Researcher: The target is a lumazine-binding family protein from Leptospira: MADLLSSTSDMDKAELQSLVAKFVKGGDEQNVEILDDVLHPDYRITFAFPGETKVTILNREVYLQMLRDKKLGGRKRDTTIEDISIRGNVAVVRAKLQSPVMRFNIFFSFINTGSGWKLISDLPFAEMIG

The starting binder is a nanobody: QVKLEESGGGSVQTGGSLRLTCAASGRTSRVFIMGWFRQAPGKEREFVSGISLAWVNTGYADSVKGRFTISRDNAKNTVDLQMNSLKPEDTAIYYCAASRAFFLSSSPEDYNYWGQGTQVTVSS

The two are predicted to dock like this:
């Protein structure tokens, strides 16, 4: 029982790492086809700024359309996975992404409802490097 | 906290060129967008051009598309607006603006910081 759960957790962690890599590649290349198998249908990204009460939430369709329109993405970002926490069919991946001009600290939330892991939300904290 | 200083304004004849520069200083780590607005006498402040410092995109008002180019020096917190083929209707005070939002907007309400403006005058 413990060995099976440990082996399943290792497979899940590898899948989650692969999904984060695909999410970053899809954004960096502005290639929405890569994201079709990554994003849950109810995917949302939430932007919040220190000192402001308003947040911005983009749903899946808006996020993908902004990539198609080149309003988001397009810079190469290096990814470091800092932590993966899995509880049953939900997981959080904490990652750092860095381009030449920006650093992102992101909490990625994944869910598995039977057809594999999908990214359901992310919550980035972004800063300009300088 | 964020200070914007415009430079490069002045007077030119129709068909001339000017280059505006906006230098940002202070706490700029959450400034992701910079742009230019302009205001002619008796008119509302209108969007001219914007650039994402985080992403690769730029935006232009239809009236300046093809004549104006916005660019950024990645090593500096400066943004330039190259204005070519200037017309008398381009005469205005040009304001640099900056936003903590991730996305370009043509609405002045979405910009958190503003410069004092620089006059551009285009004579016939």
């Amino acid at each position: 029982m413990a060995d099976l759960l440990s082996s399943t957790s290792d497979m899940d962690k590898a899948e989650l790492q692969s999904l984060v890599a695909k999410f970053v590649k899809g954004g960096d290349e502005q290639n929405v086809e890569i994201l079709d198998d990554v994003l849950h249908p109810d995917y949302r990204i939430t932007f919040a700024f220190p000192g402001e009460t308003k947040v911005t939430i983009l749903n899946r369709e808006v996020y993908l359309q902004m990539l198609r329109d080149k309003k988001l993405g397009g810079r190469k970002r290096d990814t470091t996975i800092e932590d993966i926490s899995i509880r049953g069919n939900v997981a959080v991946v904490r990652a750092k992404l860095q381009s030449p001009v920006m650093r992102f600290n992101i909490f990625f939330s994944f869910i598995n409802t039977g057809s594999g892991w999908k990214l359901i939300s992310d919550l980035p904290f972004a800063e300009m490097i300088g | 906290q964020v200070k914007l200083e415009e430079s490069g304004g002045g007077s030119v004849q129709t068909g001339g060129s000017l280059r505006l520069t906006c230098a940002a200083s202070g706490r700029t780590s959450r400034v992701f967008i910079m742009g230019w607005f302009r205001q002619a006498p008796g008119k509302e402040r209108e969007f001219v051009s914007g650039i994402s410092l985080a992403w690769v995109n730029t935006g232009y008002a239809d009236s300046v598309k093809g004549r104006f180019t916005i660019s950024r020096d990645n090593a500096k917190n400066t943004v330039d607006l190259q204005m070519n083929s200037l017309k008398p209707e381009d005469t205005a005070i040009y304001y640099c603006a900056a936003s903590r939002a991730f996305f370009l907007s043509s609405s002045p309400e979405d910009y958190n910081y503003w410069g004092q403006g620089t006059q551009v005058t285009v004579s016939s």

How does it sit?

Modeller: Every structure and binding outcome here is computed, not measured. Numbering runs sequentially along each chain, not by an antibody scheme.

In CDR1, Ser29 makes a backbone hydrogen bond with target Met128, and Phe32 lies against target Phe49, Met102 and the strand from Ala126 to Met128. In CDR2, Trp55 rests against target Leu72, Gly73, Arg77 and Phe104. In CDR3, Phe102 meets target Phe47, Phe49 and Ala126, Phe103 covers target Phe47, Leu58, Met66 and Leu72, and Arg100 forms a salt bridge with target Glu52. Each variant is compared with the working design, the best so far.

Researcher: What does F32H+F102Y+F103Y do?

Modeller: The predicted effect is strongly negative. Three phenylalanines on largely hydrophobic surfaces become more polar, and no reliable pose emerges. Burying polar groups may be costly, but the swaps cannot be judged separately.

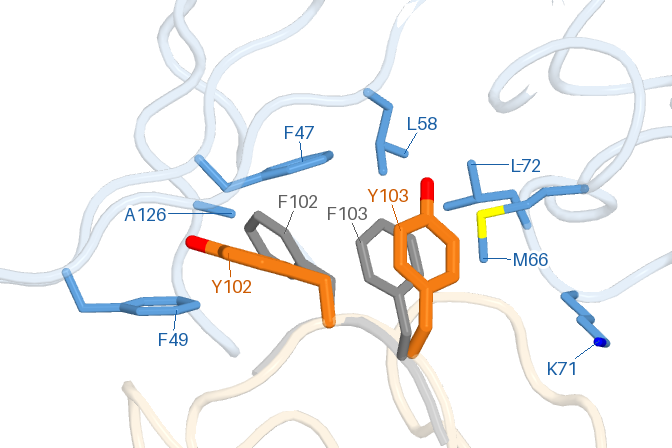
F102Y and F103Y laid onto the earlier pose near target Phe47, Phe49 and Met66, with old side chains gray, new ones orange and target residues blue. Each close-up shows one of several predicted models, with close polar atoms joined by dashes; the discussion ignores those that don't recur across predictions.

Researcher: And W55S+V56Y+F103M?

Modeller: It ranks far lower, and its placement is uncertain. Serine removes the broad Trp55 ring, methionine replaces the Phe103 ring, and tyrosine adds bulk where Val56 meets target Gly74. Lost aromatic packing is a plausible cause.

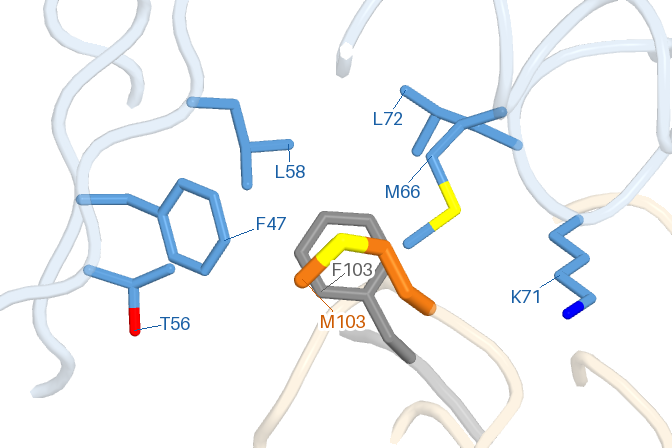
F103M beside target Phe47, Leu58, Met66 and Leu72.

Researcher: What about T28M+W55L?

Modeller: The calculation strongly disfavors it and gives no dependable pose. Thr28 in CDR1 only grazes target Met128, while Trp55 has extensive contacts. I suspect leucine cannot fill the ring's space, though neither swap is isolated.

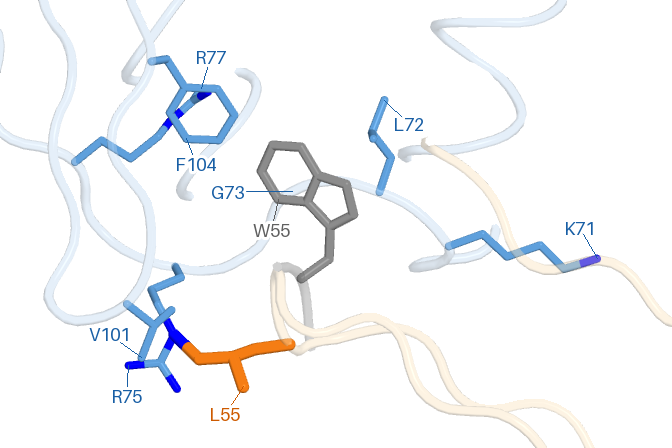
W55L near target Leu72, Gly73, Arg77 and Phe104.

Researcher: L53Y alone, in CDR2?

Modeller: It is expected to hurt badly. Leu53 leans on target Met128, and with tyrosine the binder cannot be placed with confidence. The longer, rigid side chain may crowd this spot or disturb the loop.

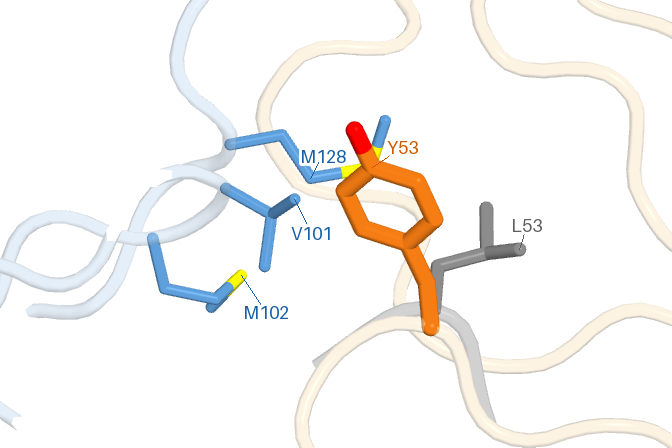
L53Y beside target Val101, Met102 and Met128.

Researcher: N57A, in the same loop?

Modeller: It ranks about the same, so the starting design stays. Alanine touches target Lys71 as asparagine does, suggesting that this contact does not need the amide.

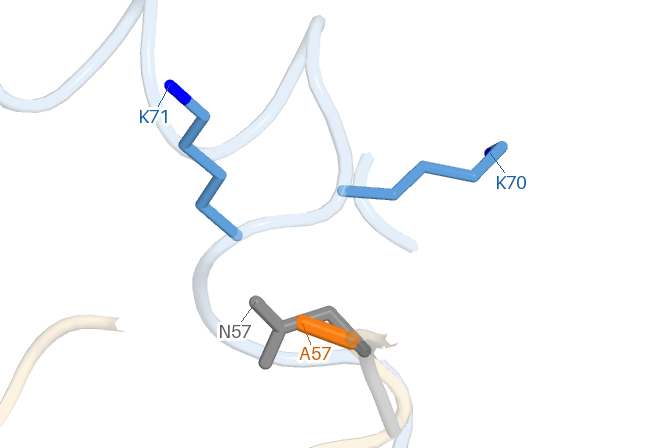
N57A next to target Lys70 and Lys71.

Researcher: How does F103W fare?

Modeller: It outperforms in silico and becomes the working design. Tryptophan keeps the contacts with target Phe47, Leu58, Met66 and Leu72 and also reaches Thr56 and Lys71. The larger ring probably covers this hydrophobic patch more fully.

Other contacts adjust. Binder Asn57 trades its contact with target Lys71 for a hydrogen bond to the Lys70 backbone. Binder Trp55 and Arg100 gain packing against target Arg75 and Phe49, respectively, while binder Leu53 and Val56 loosen their contacts.

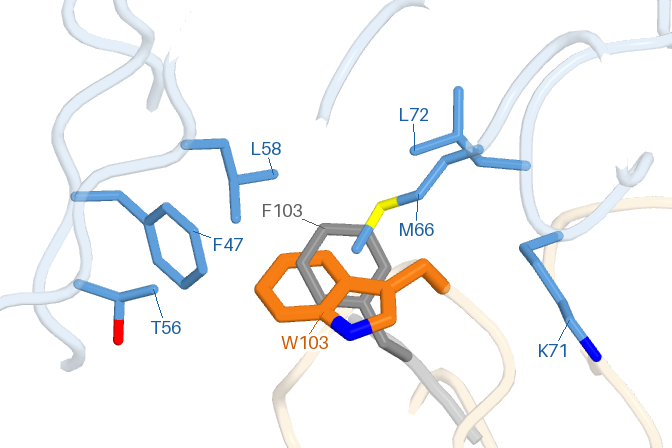
F103W among target Phe47, Thr56, Leu58, Met66, Lys71 and Leu72.

Researcher: What happens with R30Y+V56P?

Modeller: The pair ranks higher, and both swaps carry forward. In CDR1, Arg30 touches target Pro50 and Phe125, whereas Tyr30 lies against Phe49, Phe125 and Glu127. Pro56 settles onto target Gly74 and Arg75, which valine only brushes, although binder Trp55 loses its backbone hydrogen bond to Arg75. Tyrosine may suit its aromatic neighbours and proline may steady CDR2, but their shares are unknown.

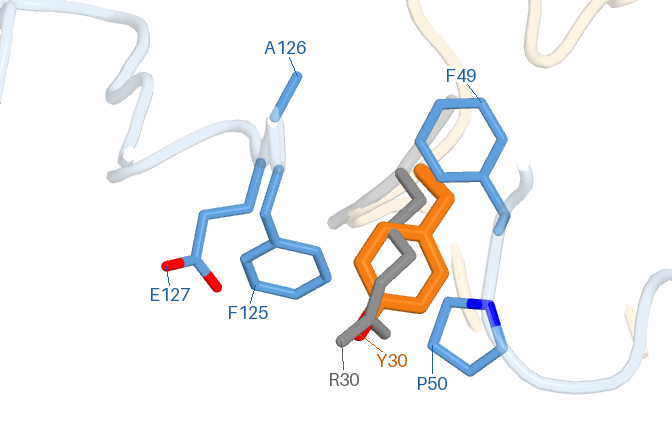
R30Y near target Phe49, Pro50, Phe125 and Glu127.

Researcher: And Y30W+A54F?

Modeller: That underperforms in silico. Trp30 adds target Pro50 to the tyrosine's contacts, and Phe54 in CDR2 reaches beyond target Met102 to Phe104 and Met128. Binder framework Arg72 also comes close to the like-charged target Arg75. Crowding or repulsion could offset the extra packing, but the contacts do not settle it.

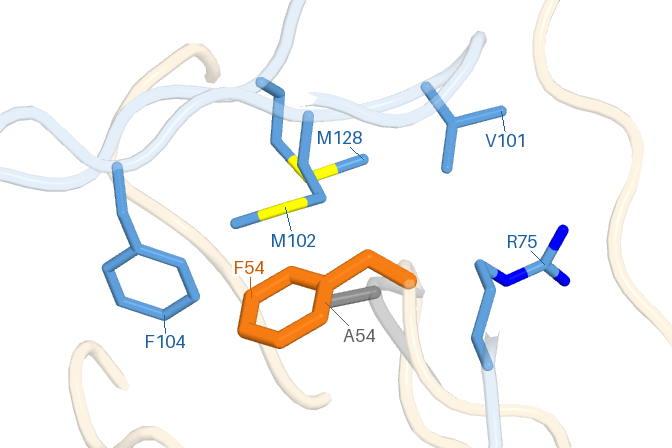
A54F beside target Arg75, Met102, Phe104 and Met128.

Researcher: What about A54V by itself?

Modeller: The predicted effect is neutral, so Ala54 stays. Valine keeps the backbone hydrogen bond to target Arg75 and the contact with Met102, and adds Met128. There seems to be room here, with little reward for filling it.

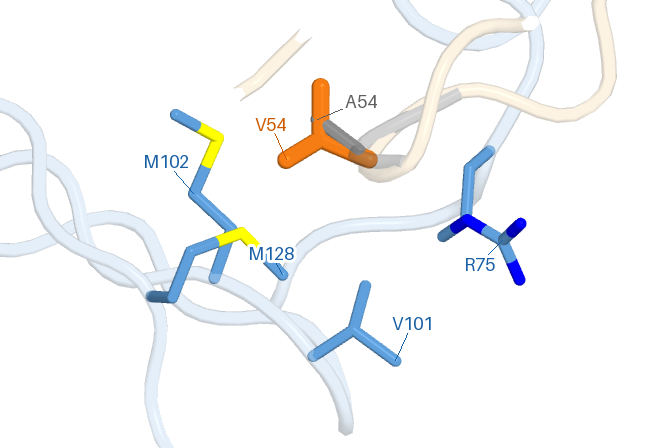
A54V near target Arg75, Met102 and Met128.

Researcher: Y30L+L53P?

Modeller: It ranks far lower, with no trustworthy pose. Leucine removes the ring lying against target Phe49 and Phe125. Binder Leu53 has only glancing contacts by now, so any harm from proline might come through the shape of CDR2. Either swap could be responsible.

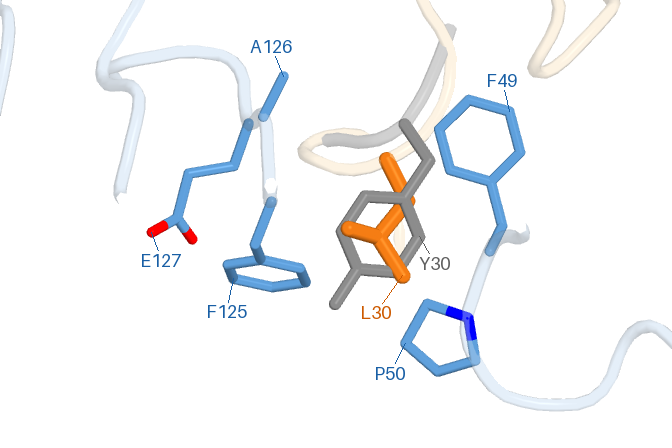
Y30L beside target Phe49, Phe125 and Glu127.

Researcher: How about N57Y+W103E?

Modeller: The predicted effect is large and negative, and the pose shifts. Glu103 forms a salt bridge with target Lys71 and still touches Met66, but gives up Thr56, Leu58 and Leu72. Tyr57 rests on target Lys70 and Lys71 without asparagine's hydrogen bonds to the Lys70 and Gly73 backbone. Binder Leu104 also loses its backbone bond and packing with target Lys71. A charge pair seems poor compensation for these losses.

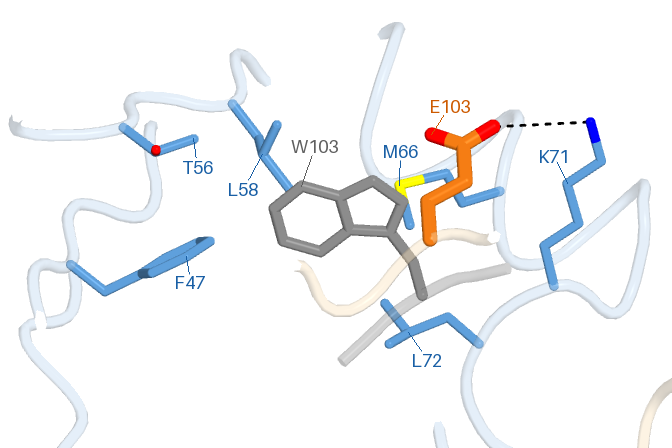
W103E among target Leu58, Met66, Lys71 and Leu72.

Researcher: And N57Q+F102L?

Modeller: The calculation disfavors it. Gln57 keeps the hydrogen bond to target Gly73 but loses the one to Lys70. Leu102 retains target Phe47 and exchanges Phe104 for Met102 and Ala126, while binder Leu104 stops packing against target Lys71. The longer amide may fit the target loop less well, though that is not isolated.

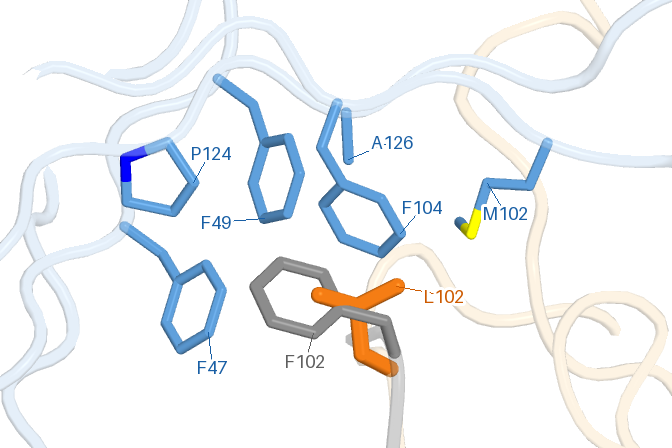
F102L near target Phe47, Met102, Phe104 and Ala126.

Researcher: What does A54L+R100K do?

Modeller: It comes out level in silico and is not kept. Leu54 adds target Phe104 and Met128, and Lys100 keeps arginine's contacts with target Phe49 and Glu52 while forming a salt bridge to the latter. Target Met102 now touches binder Trp55 and loses binder Phe32, and binder Arg72 again approaches target Arg75. Gains and losses may cancel.

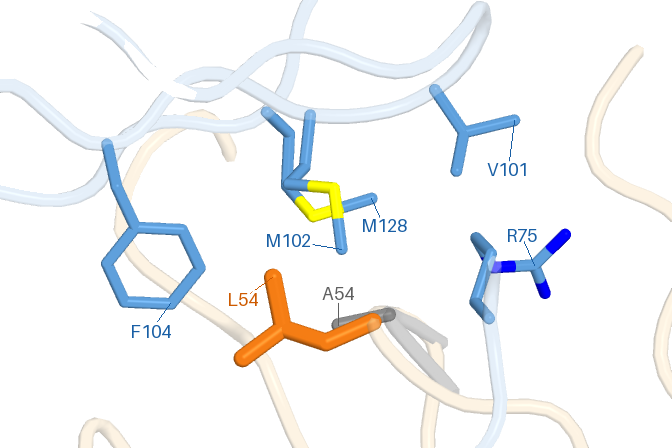
A54L beside target Arg75, Met102, Phe104 and Met128.

Researcher: F32Y+F102P?

Modeller: This pair is expected to hurt greatly. Tyr32 gains a hydrogen bond to the backbone of target Ala126 but loses packing against Ala126 and Glu127. Pro102 keeps target Phe47 and loses Phe104. The hydroxyl may displace the ring, or proline may distort CDR3.

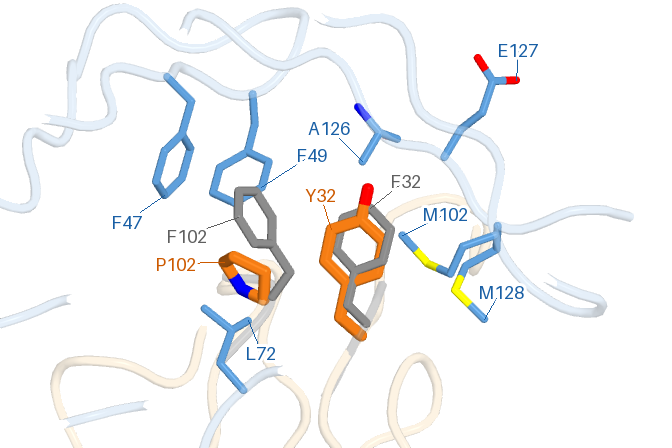
F32Y and F102P near target Phe47, Phe49, Met102 and Ala126.

Researcher: What about S29V+R100S?

Modeller: The ranking is essentially unchanged, and the working design stays. Val29 preserves the backbone bond with target Met128, which needs no particular side chain. Ser100 replaces arginine's packing against target Phe49 and Glu52 with a hydrogen bond to Glu52. Binder Asn57 and Phe102 lose packing against target Lys70 and Phe104, respectively. A long, charged side chain at binder position 100 appears dispensable.

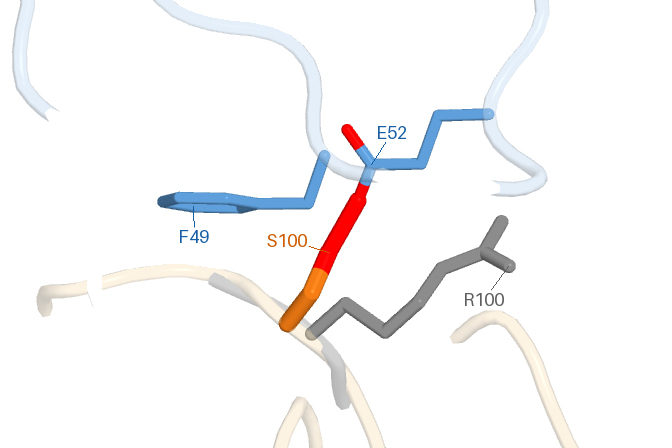
R100S beside target Phe49 and Glu52.

Researcher: And W55E+N57S?

Modeller: It underperforms by a wide margin in silico, leaving no credible pose. Glutamate removes the ring spanning target Leu72, Gly73, Arg75, Arg77 and Phe104, and serine shortens a side chain that bonds to the target backbone. The nearby arginines might seem to invite an acid, but this site probably depends more on broad packing.

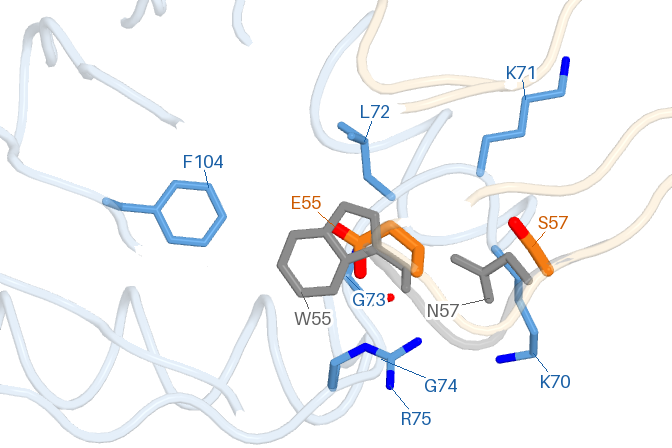
W55E and N57S near target Lys70, Leu72, Gly73, Arg75 and Phe104.

Researcher: How does S29R+F102V+D110T fare?

Modeller: It is favored by the calculation, and all three swaps enter the working design. Arg29 keeps the backbone bond with target Met128 and adds packing and a salt bridge with Glu127. Val102 holds target Phe47 and trades Phe104 for Met102, while binder Tyr30 loses target Phe49. Position 110 in CDR3 has no persistent target contact before or after. The salt bridge is an appealing explanation, but no swap can take the credit alone.

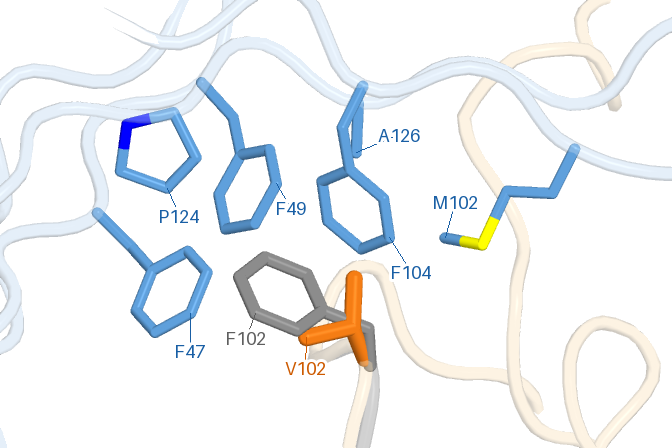
F102V near target Phe47, Met102 and Phe104.

Researcher: What happens with Y30S+F32Y+N57D?

Modeller: It ranks far lower, and its pose is unresolved. Serine removes the ring against target Pro50, Phe125 and Glu127. Tyr32 brings a hydroxyl into a packed site, and Asp57 cannot donate hydrogen bonds from its side chain as asparagine can. Any of these could contribute.

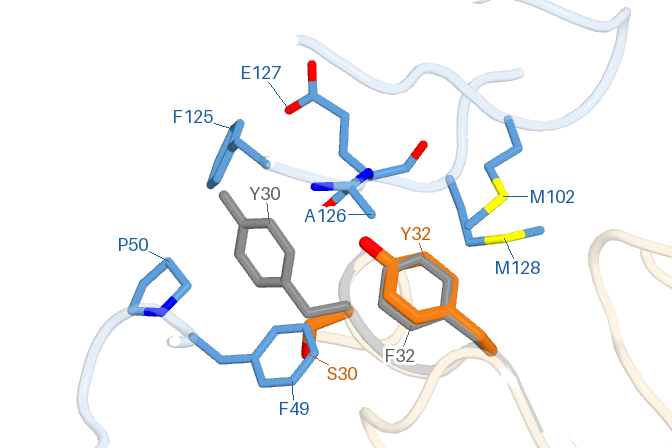
F32Y and Y30S laid onto the earlier pose near target Pro50, Met102, Phe125 and Glu127.

Researcher: Which design is best overall?

Modeller: The one carrying S29R+R30Y+V56P+F102V+F103W+D110T, which ranks far above the start and has a confidently predicted interface: QVKLEESGGGSVQTGGSLRLTCAASGRTRYVFIMGWFRQAPGKEREFVSGISLAWPNTGYADSVKGRFTISRDNAKNTVDLQMNSLKPEDTAIYYCAASRAVWLSSSPETYNYWGQGTQVTVSS

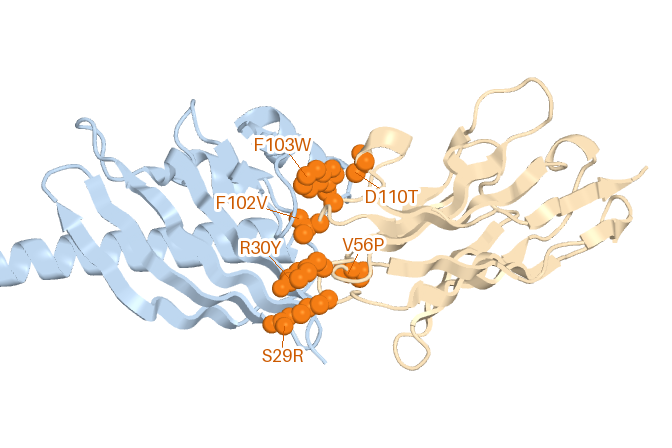
The whole final complex, with the target pale blue, the binder pale orange and side chains that differ from the start as orange spheres.

Researcher: So what does this target want from a binder?

Modeller: The predictions favor aromatic packing from all three loops. The clearest case is Trp103, favored as a single swap, on the hydrophobic patch around target Leu58, Met66 and Leu72. They also favor keeping binder Trp55 and Phe32: every variant replacing either ranks far lower, though always with other swaps present.

Around that core, the favored combinations put Tyr30 against target Phe125, Pro56 against target Gly74 and Arg75, Arg29 opposite target Glu127, and a compact, hydrophobic Val102 on target Phe47. Binder Asn57 supplies hydrogen bonds to the target loop backbone, although alanine does as well in the starting design, which lacks them. Alanine suffices at binder position 54, and position 100 is tolerant.

The predictions argue against tyrosine at binder position 53 and, from combined swaps only, against proline at 53 or 102, more polar rings at 32, and small or acidic side chains at 55 or 103. Extra contacts alone do not ensure a higher ranking.